# Antibody Fv against a DUF952 domain: a mixed-charge helix and its flanking loops

The target is a DUF952 domain-containing protein from Chloroflexota, and the binder is an antibody Fv, a heavy-chain and a light-chain variable domain. The chemical problem is variety in a small area. The target's site centers on a helix, W38 to A44, that carries two arginines, R42 and R43, beside a histidine, a proline and small nonpolar residues. Loops around it add the acids E36 and E73, the flexible G72 and G74, and the polar Q76, while F78 offers an aromatic surface from a strand. A binder has to answer positive charge, negative charge and greasy surface within a few residues of each other.

Structures and outcomes here are all computed, not measured: they are plausible predictions from a structural model, and none has been verified.

Target sequence: MFHLCTIDAWNHAQLAGSYQADSLHTEGFIHCSTNEQWPHVRRARFAGRDDLVLLAIDPELLRWPVVWEPGGEGNQVFPHVYGPLNLDAVISVQILPT

Starting antibody: VH: QVQLVQSGAEVKKPGSSVKVSCKASGGEYSFSRNIYSWVRQAPGQGLEWMGGIRLIYGTTNYAQKFQGRVTITADESTSTAYMELSSLRSEDTAVYYCARDGFFIPLGVWGQGTTVTVSS VL: DIQMTQSPSSVSTSVGDRVTITCRASQDIVHMLAWYQQKPGKAPKLLIYDASKLASGVPSRFSGSGSGTDFTLTISTLQPEDFATYYCQQAWSEPLTFGGGTKVDIK

The predicted pose of the binder on its target:
Amino acid sequence: MFHLCTIDAWNHAQLAGSYQADSLHTEGFIHCSTNEQWPHVRRARFAGRDDLVLLAIDPELLRWPVVWEPGGEGNQVFPHVYGPLNLDAVISVQILPT
Amino acid sequence: QVQLVQSGAEVKKPGSSVKVSCKASGGEYSFSRNIYSWVRQAPGQGLEWMGGIRLIYGTTNYAQKFQGRVTITADESTSTAYMELSSLRSEDTAVYYCARDGFFIPLGVWGQGTTVTVSS
Amino acid sequence: DIQMTQSPSSVSTSVGDRVTITCRASQDIVHMLAWYQQKPGKAPKLLIYDASKLASGVPSRFSGSGSGTDFTLTISTLQPEDFATYYCQQAWSEPLTFGGGTKVDIK
């Protein structure tokens, strides 16, 4: 399971001890993706960014529920995390090419 | 099934403008949940992306080559996308295609093309 | 901008032959590659998306492979209707960019 964020947001999460996206406050969950989905989300939602990282997440280690539901893009369902990401569930961080 | 139908061929003089329409019909998605791109092909040449409108996000993006000369718009009430190219030159003579980007299936549906001829 | 280098630029071949077309991206595009077929006077037709996924209604003799920077389109047993020009296209970043095309002609 994967999540796209800025390097600044990830650095802040490491200092704070958990990761919170703005979508937790505006929508009630964190947007995540499968390996097949995240490149399309990057191209369409995050066009023009040069500061993105890809978080690889083990859903078995998450403290908050994952719900698979429509994300508004196409006819696909996406994994949504209904709470902050505990950092021990993040198994790798990859800096993405622009 | 989704179909894209474009406006007819046009002959233009240098320095003028052209506006090509692309009407979407059919399919499972509403017009406003899609991305529409414009691609041109000069005679005997390859394909060149000009820009696109992301109706789902309300944004547009243009290739740098066309920035300042191209305007891409849409009318949701008629399910029609438009591309306007200004300050036409002879090298703008091409077939202009609209294509739908279904988010996960890029440029999966194409219009029939609109031939624009720029001649003095 | 991401440059797409397609080879060969043309191939002369016969019905029943196996045809292989390659495409190289100037940077890592993961699997964000599509292949199109175009016949004279017609719009391009999507064959393959996400490097290897067959578009609806496309015959199984077409296949795609690759990831990162190097990609291949294969036609396993060429049919008469497959004589056309083929284009690769990256979908990683805008501006979307196409390869120069490969014309597949009858020998």

Numbering runs sequentially along each chain as shown, so it does not follow an antibody numbering scheme. Each round tests its mutations on the current template, which changes only when a variant is predicted to improve on it.

## Round 1: heavy-chain Y29A + light-chain D28N

This round pairs a mutation in the first heavy-chain loop (CDR-H1) with one in the first light-chain loop (CDR-L1). The pair is computed to be neutral, and the template stays. In the template, heavy-chain Y29 lies against target G74 and N75 and hydrogen-bonds to N75. Alanine has no steady contact there. Light-chain D28 only grazes target P97, and so does N28. The tyrosine's contacts probably contribute little overall, though a paired test cannot rule out two small effects that cancel.

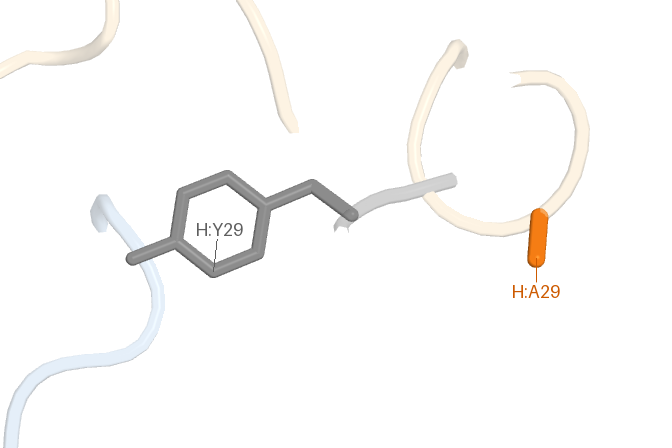
Close-up of heavy-chain Y29A, with the old side chain in gray and the new one in orange; no target residue is close enough to be drawn in blue. The close-ups each come from a single predicted structure, whose polar contacts are dashed; only those that persist from model to model count as bonds in the text.

## Round 2: heavy-chain F104Y

Position 104 is in the third heavy-chain loop (CDR-H3), and the mutation adds a hydroxyl to its aromatic ring. The change is computed to be neutral, so F104 remains in the template. The phenylalanine rests against target Q37, H40, E73, Q76 and F78. The tyrosine keeps H40, Q76 and F78 but loses its contact with Q37 and E73. Both side chains are aromatic, which may be why the swap costs so little.

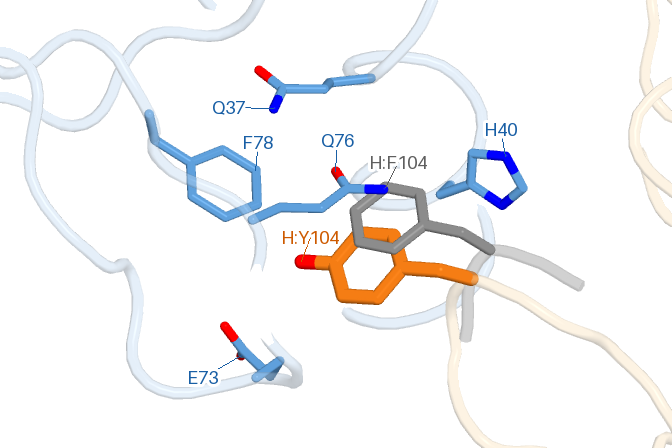
Close-up of heavy-chain F104Y, with target Q37, H40, E73, Q76 and F78.

## Round 3: heavy-chain E28Y + Y57K

One mutation is in CDR-H1 and the other in the second heavy-chain loop (CDR-H2). Together they are predicted to bind more weakly, and neither is kept. Residue 28 has no steady target contact before or after. Y57 starts out lying against target A44 and R45 and hydrogen-bonding to E73, while K57 holds none of this. Two hydrogen bonds elsewhere also vanish, from the heavy-chain F103 backbone to target R43 and from light-chain S93 to target R42. Losing the tyrosine's contacts is a likely part of the cost, but the pair is not separated.

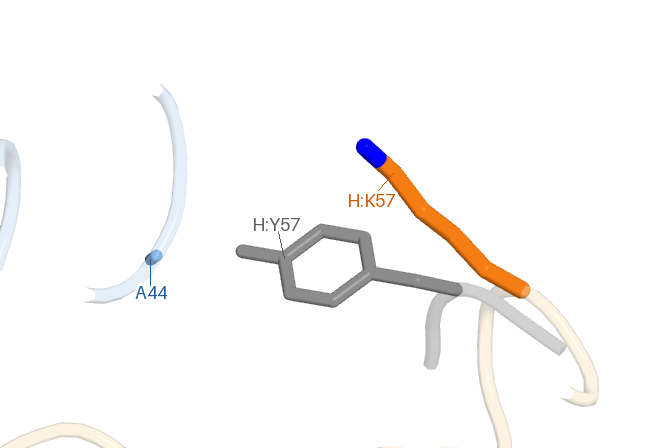
Close-up of heavy-chain Y57K, with target A44.

## Round 4: heavy-chain I35Y

Position 35 is at the end of CDR-H1, and here an aliphatic side chain becomes a larger aromatic one. The mutation is computed to be favorable, and I35Y enters the template. I35 has no steady target contact, whereas Y35 reaches target A44. Nearby, the heavy-chain R54 side chain gains a hydrogen bond to the backbone of target R43, despite the like charges sitting close together, and light-chain H31 settles against target P39. In exchange, Y57 loses its contact with R45, and the F103 backbone loses its hydrogen bond to R43. The likeliest reason for the gain is size: tyrosine is big enough to touch a surface that isoleucine misses.

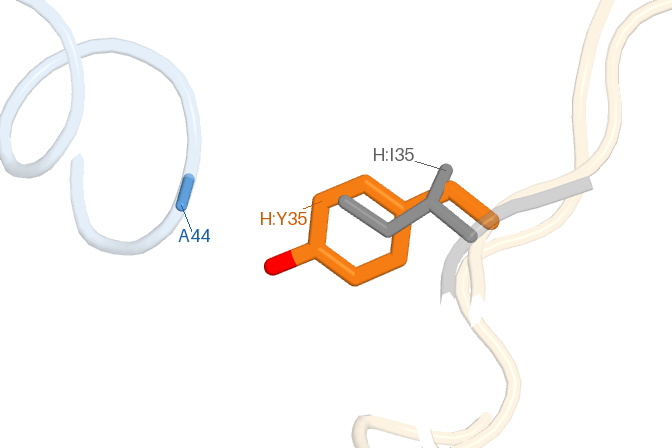
Close-up of heavy-chain I35Y, with target A44.

## Round 5: heavy-chain F103R + light-chain K53R

This round puts a positive charge in CDR-H3 and exchanges one basic residue for another in the second light-chain loop (CDR-L2). The pair is predicted to bind far more weakly, and the template is unchanged. F103 sits in the middle of the interface, against target H40, V41, A44 and E73, with its backbone hydrogen-bonded to H40. Light-chain K53 forms a salt bridge with target E36. The model does not place either arginine reliably, so the new contacts cannot explain the drop. A long charged side chain may be a poor substitute for a phenylalanine beside V41 and A44, but the round does not show how the loss divides between the two mutations.

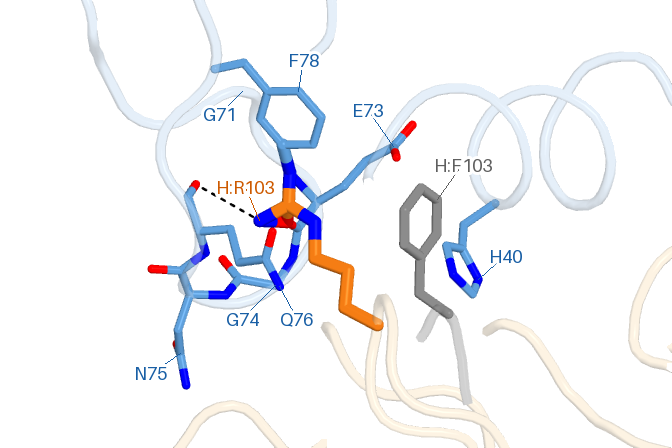
Close-up of heavy-chain F103R, with target H40, G71, E73, G74, N75, Q76 and F78.

## Round 6: light-chain A91K

Residue 91 is in the third light-chain loop (CDR-L3), and the mutation turns a small neutral side chain into a long basic one. It is computed to be unfavorable, and A91 stays. The backbone of residue 91 hydrogen-bonds to target R43 in both versions, so that link survives. What is new is the lysine's positive charge close to that same arginine, and repulsion between them is the probable cause. Elsewhere, the heavy-chain R54 side chain gives up its bond to the R43 backbone, while R33 gains one to the backbone of target G72.

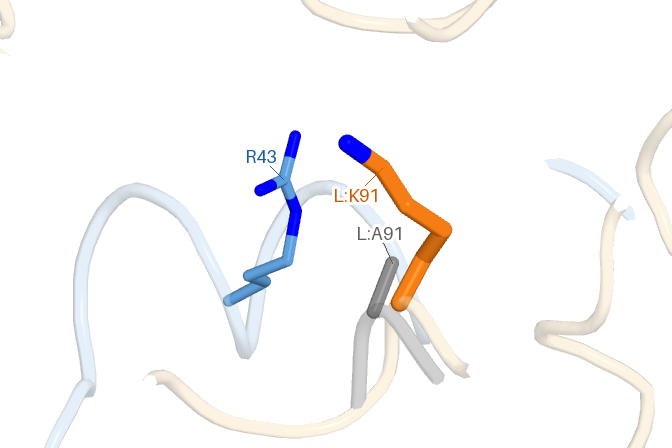
Close-up of light-chain A91K, with target R43.

## Round 7: heavy-chain F103Y

Position 103 is tested alone here, with a hydroxyl added to the ring. The variant is predicted to bind more weakly, and F103 is retained. The local picture alone would not suggest this: Y103 keeps every contact of the phenylalanine and adds a side-chain hydrogen bond to the backbone of target V41. Y57 and light-chain L96 also gain contacts. The losses lie elsewhere, in the R54 bond to the R43 backbone, the H31 contact with P39 and the light-chain A91 backbone bond to R43. Perhaps the new hydrogen bond does not repay them, but the contacts leave the result only partly explained.

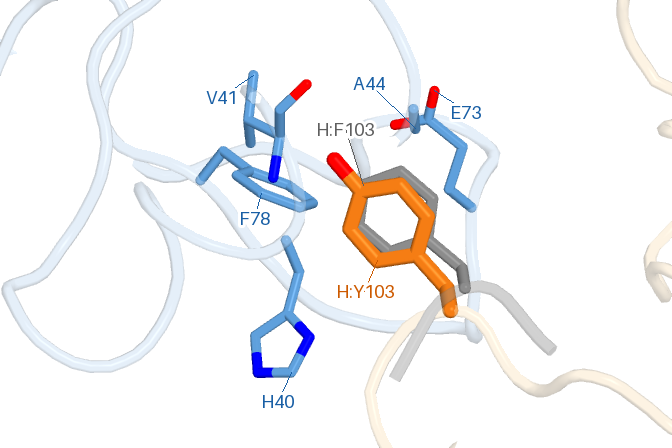
Close-up of heavy-chain F103Y, with target H40, V41, A44, E73 and F78.

## Round 8: heavy-chain Y29E + light-chain L96I

Position 29 returns, now with an acid, alongside a swap between two aliphatic residues in CDR-L3. The pair is computed to be neutral, and nothing is carried forward. In the current template Y29 lies against target G74; E29 merely brushes N75. L96 has slight contact with target R43, and I96 has none that lasts. Hydrogen bonds rearrange around them: two to R43 disappear, from the R54 side chain and the A91 backbone, while the F103 backbone regains one to R43 and R33 reaches the G72 backbone. These exchanges may roughly balance.

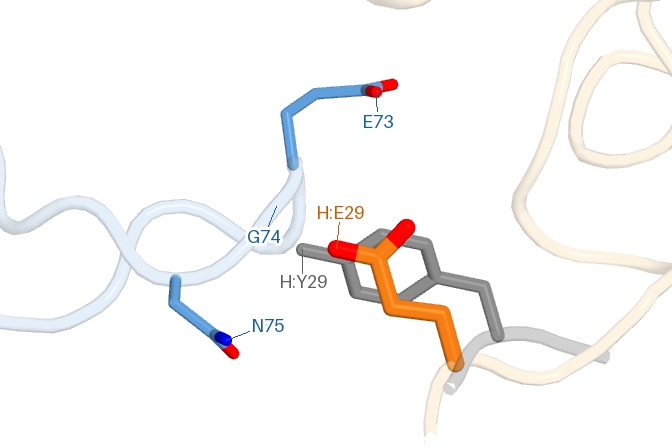
Close-up of heavy-chain Y29E, with target E73, G74 and N75.

## Round 9: light-chain S93F

This CDR-L3 mutation replaces a small polar side chain with a large aromatic one. It is predicted to bind more weakly, so S93 stays. The serine hydrogen-bonds to target R42 and to the backbone of T98. The phenylalanine lies against the same two residues but has no polar group with which to form those bonds, which probably accounts for the loss. In addition, light-chain W92 loses its contact with target P97, and light-chain D50 ends up near the like-charged E36.

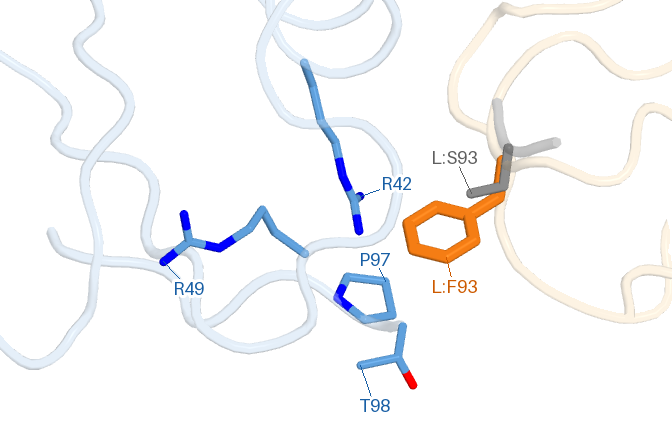
Close-up of light-chain S93F, with target R42, R49, P97 and T98.

## Round 10: heavy-chain D101Y + light-chain W92Y

Both chains change in their third loops, and both positions receive a tyrosine. The double variant is predicted to bind far more weakly, and the template holds. Heavy-chain D101 forms a salt bridge with target R43. Light-chain W92 covers W38, P39, R42 and P97 and hydrogen-bonds to R42 through its backbone and to the T98 backbone through its side chain. Neither new tyrosine is placed with confidence. Tyrosine cannot supply the aspartate's negative charge, which may be part of the problem, but the two mutations are not told apart.

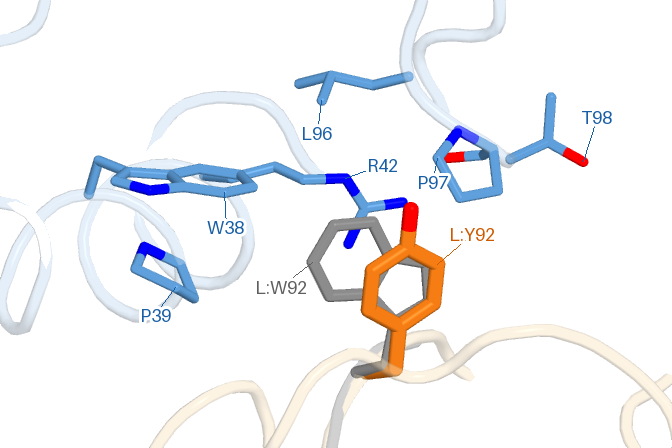
Close-up of light-chain W92Y laid onto the earlier design's pose, with target W38, P39, R42, L96, P97 and T98.

## Round 11: heavy-chain F103H

Position 103 now receives a smaller, more polar aromatic ring. The mutation is computed to be unfavorable and is dropped. The backbone bond to target H40 persists, but the side chain leaves H40, V41, A44 and E73 for G74 and Q76. R33 gains contacts with G74 and R54 touches A44, while light-chain H31 and D50 lose theirs with P39 and H40. Histidine's polarity probably makes it a weaker match for the nonpolar surface that F103 covers.

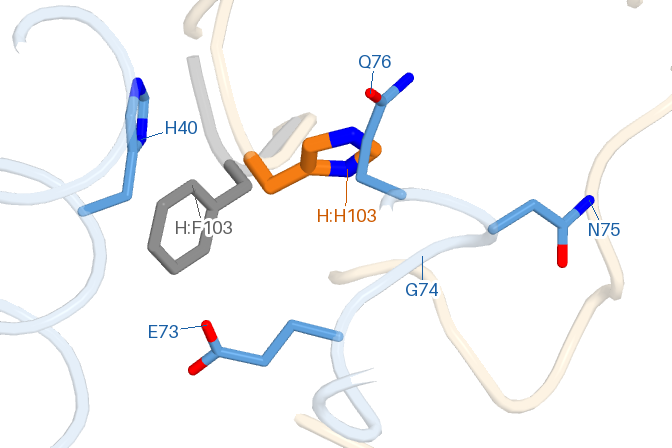
Close-up of heavy-chain F103H, with target H40, E73, G74, N75 and Q76.

## Round 12: heavy-chain D101A

Here the acid at position 101 is removed on its own. The variant is predicted to bind more weakly, and D101 is kept. A101 has no steady target contact, so the salt bridge with target R43 is gone, and that lost charge pairing is the natural explanation. Heavy-chain Y35 also loses A44 and light-chain H31 loses P39, while R33 picks up a bond to the G72 backbone.

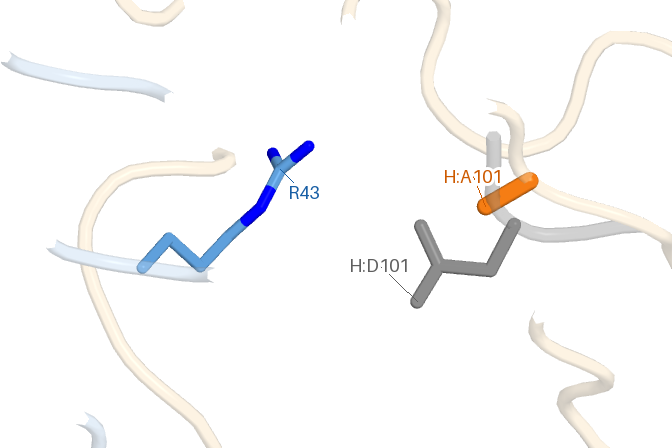
Close-up of heavy-chain D101A, with target R43.

## Round 13: heavy-chain F103H + light-chain D50N

Histidine at 103 comes back, joined by a CDR-L2 mutation that removes a negative charge. The combination is computed to be unfavorable, and the template keeps both original residues. H103 retains only its backbone bond to target H40. D50 hydrogen-bonds to H40, whereas N50 has just slight contact with E36 and H40. Since F103H is already predicted to be worse alone, it may account for the result, and the effect of D50N remains unknown.

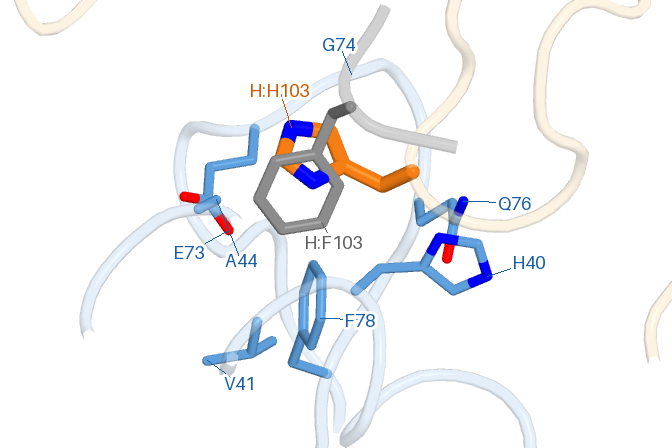
Close-up of heavy-chain F103H in the variant that also carries light-chain D50N, with target H40, V41, A44, E73, G74, Q76 and F78.

## Round 14: light-chain K53R + S93Q

Two light-chain positions are revisited with residues of similar character but different size or shape. The pair is predicted to bind more weakly and is not adopted. K53 has its salt bridge with target E36; R53 keeps only marginal contact. S93 has its hydrogen bonds to R42 and the T98 backbone, and the longer Q93 just skims both residues. Keeping the charge or polarity is apparently not enough if the specific contacts are lost, though the share of each mutation is unclear.

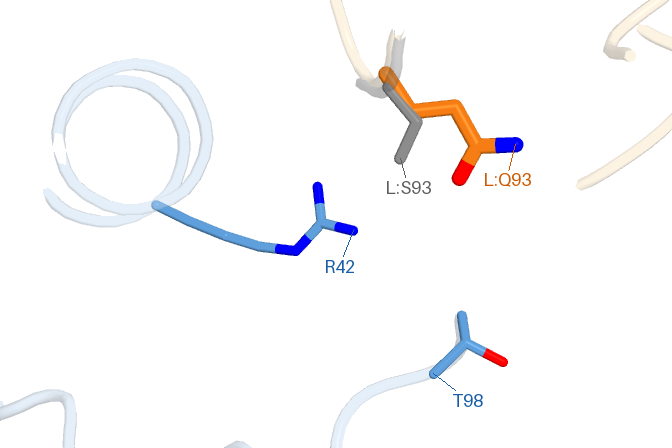
Close-up of light-chain S93Q, with target R42 and T98.

## Round 15: heavy-chain F103T

This mutation replaces the aromatic ring at 103 with a small, partly polar side chain. It is computed to be unfavorable, leaving F103 in place. The backbone bond to H40 survives again, but the side chain now meets only target Q76. R33, Y57 and F104 gain contacts, while R54, H31 and D50 lose theirs. Threonine is probably too small to cover the surface that phenylalanine does.

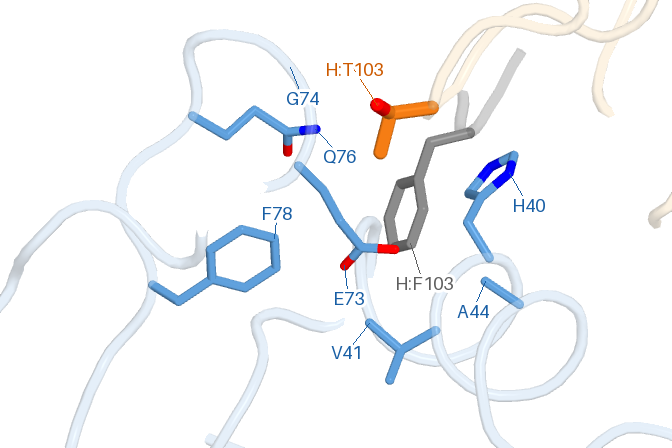
Close-up of heavy-chain F103T, with target H40, V41, A44, E73, G74, Q76 and F78.

## Round 16: heavy-chain Y57I + light-chain H31F

A CDR-H2 tyrosine becomes aliphatic while a CDR-L1 histidine becomes a nonpolar aromatic. The pair is predicted to bind more tightly, and both mutations join the template. Y57 has only slight contact with target A44 and R45 by this stage, and I57 has similarly slight contact with A44. H31 lies against P39; F31 covers both P39 and E36. Heavy-chain F104 also regains E73. The wider aromatic contact from F31 is a reasonable explanation, but the two mutations are never tested apart.

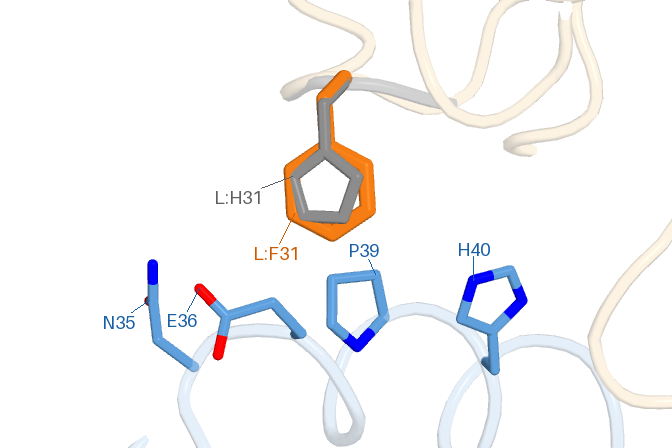
Close-up of light-chain H31F, with target N35, E36, P39 and H40.

## The resulting design

The best design overall is the template after round 16, carrying heavy-chain I35Y + Y57I and light-chain H31F. It is predicted to bind far more tightly than the starting antibody, with moderate confidence in the modelled interface.

Final antibody: VH: QVQLVQSGAEVKKPGSSVKVSCKASGGEYSFSRNYYSWVRQAPGQGLEWMGGIRLIIGTTNYAQKFQGRVTITADESTSTAYMELSSLRSEDTAVYYCARDGFFIPLGVWGQGTTVTVSS VL: DIQMTQSPSSVSTSVGDRVTITCRASQDIVFMLAWYQQKPGKAPKLLIYDASKLASGVPSRFSGSGSGTDFTLTISTLQPEDFATYYCQQAWSEPLTFGGGTKVDIK

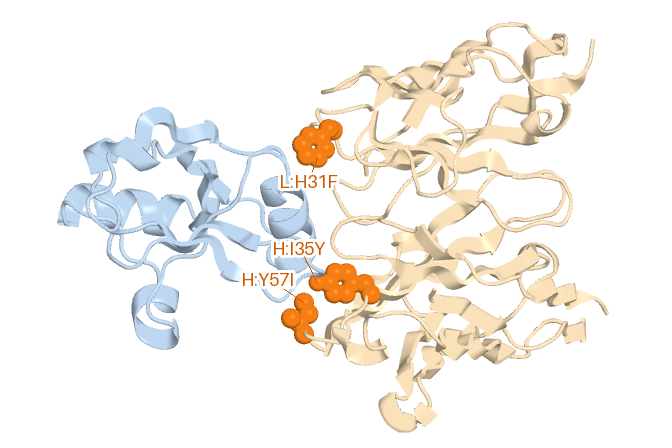
The whole final complex, with the target in pale blue, the binder in pale orange and the side chains that differ from the start as orange spheres.

## What this target wants from a binder

The predictions favor a nonpolar aromatic at the center of the heavy-chain contact. Phenylalanine at 103 covers target H40, V41, A44 and E73, and tyrosine, histidine and threonine are each predicted to be worse there; arginine is tested only in a pair, which fares far worse. Next to it, position 104 appears to need an aromatic ring but tolerates either phenylalanine or tyrosine. Tyrosine at 35 is favored for its reach to A44.

Charge matters most clearly at target R43. The predictions favor an acid at heavy-chain 101 and advise against a lysine at light-chain 91. A positive residue nearby is not always excluded, since R54 sits close while hydrogen-bonding to the R43 backbone.

On the light chain, a small polar serine at 93 suits target R42 and T98 better than phenylalanine, and glutamine looks no better, though it is tested only in a pair. W92, K53 and D50 make contacts that seem worth keeping, but no round isolates their value. Phenylalanine at 31 and isoleucine at heavy-chain 57 are favored together, with the credit unassigned. Lysine at 57 appears in an unfavorable pair on the earlier template. Heavy-chain 29 looks permissive, as its alanine and glutamate variants are both neutral in pairs, so it offers room for changes made for other reasons.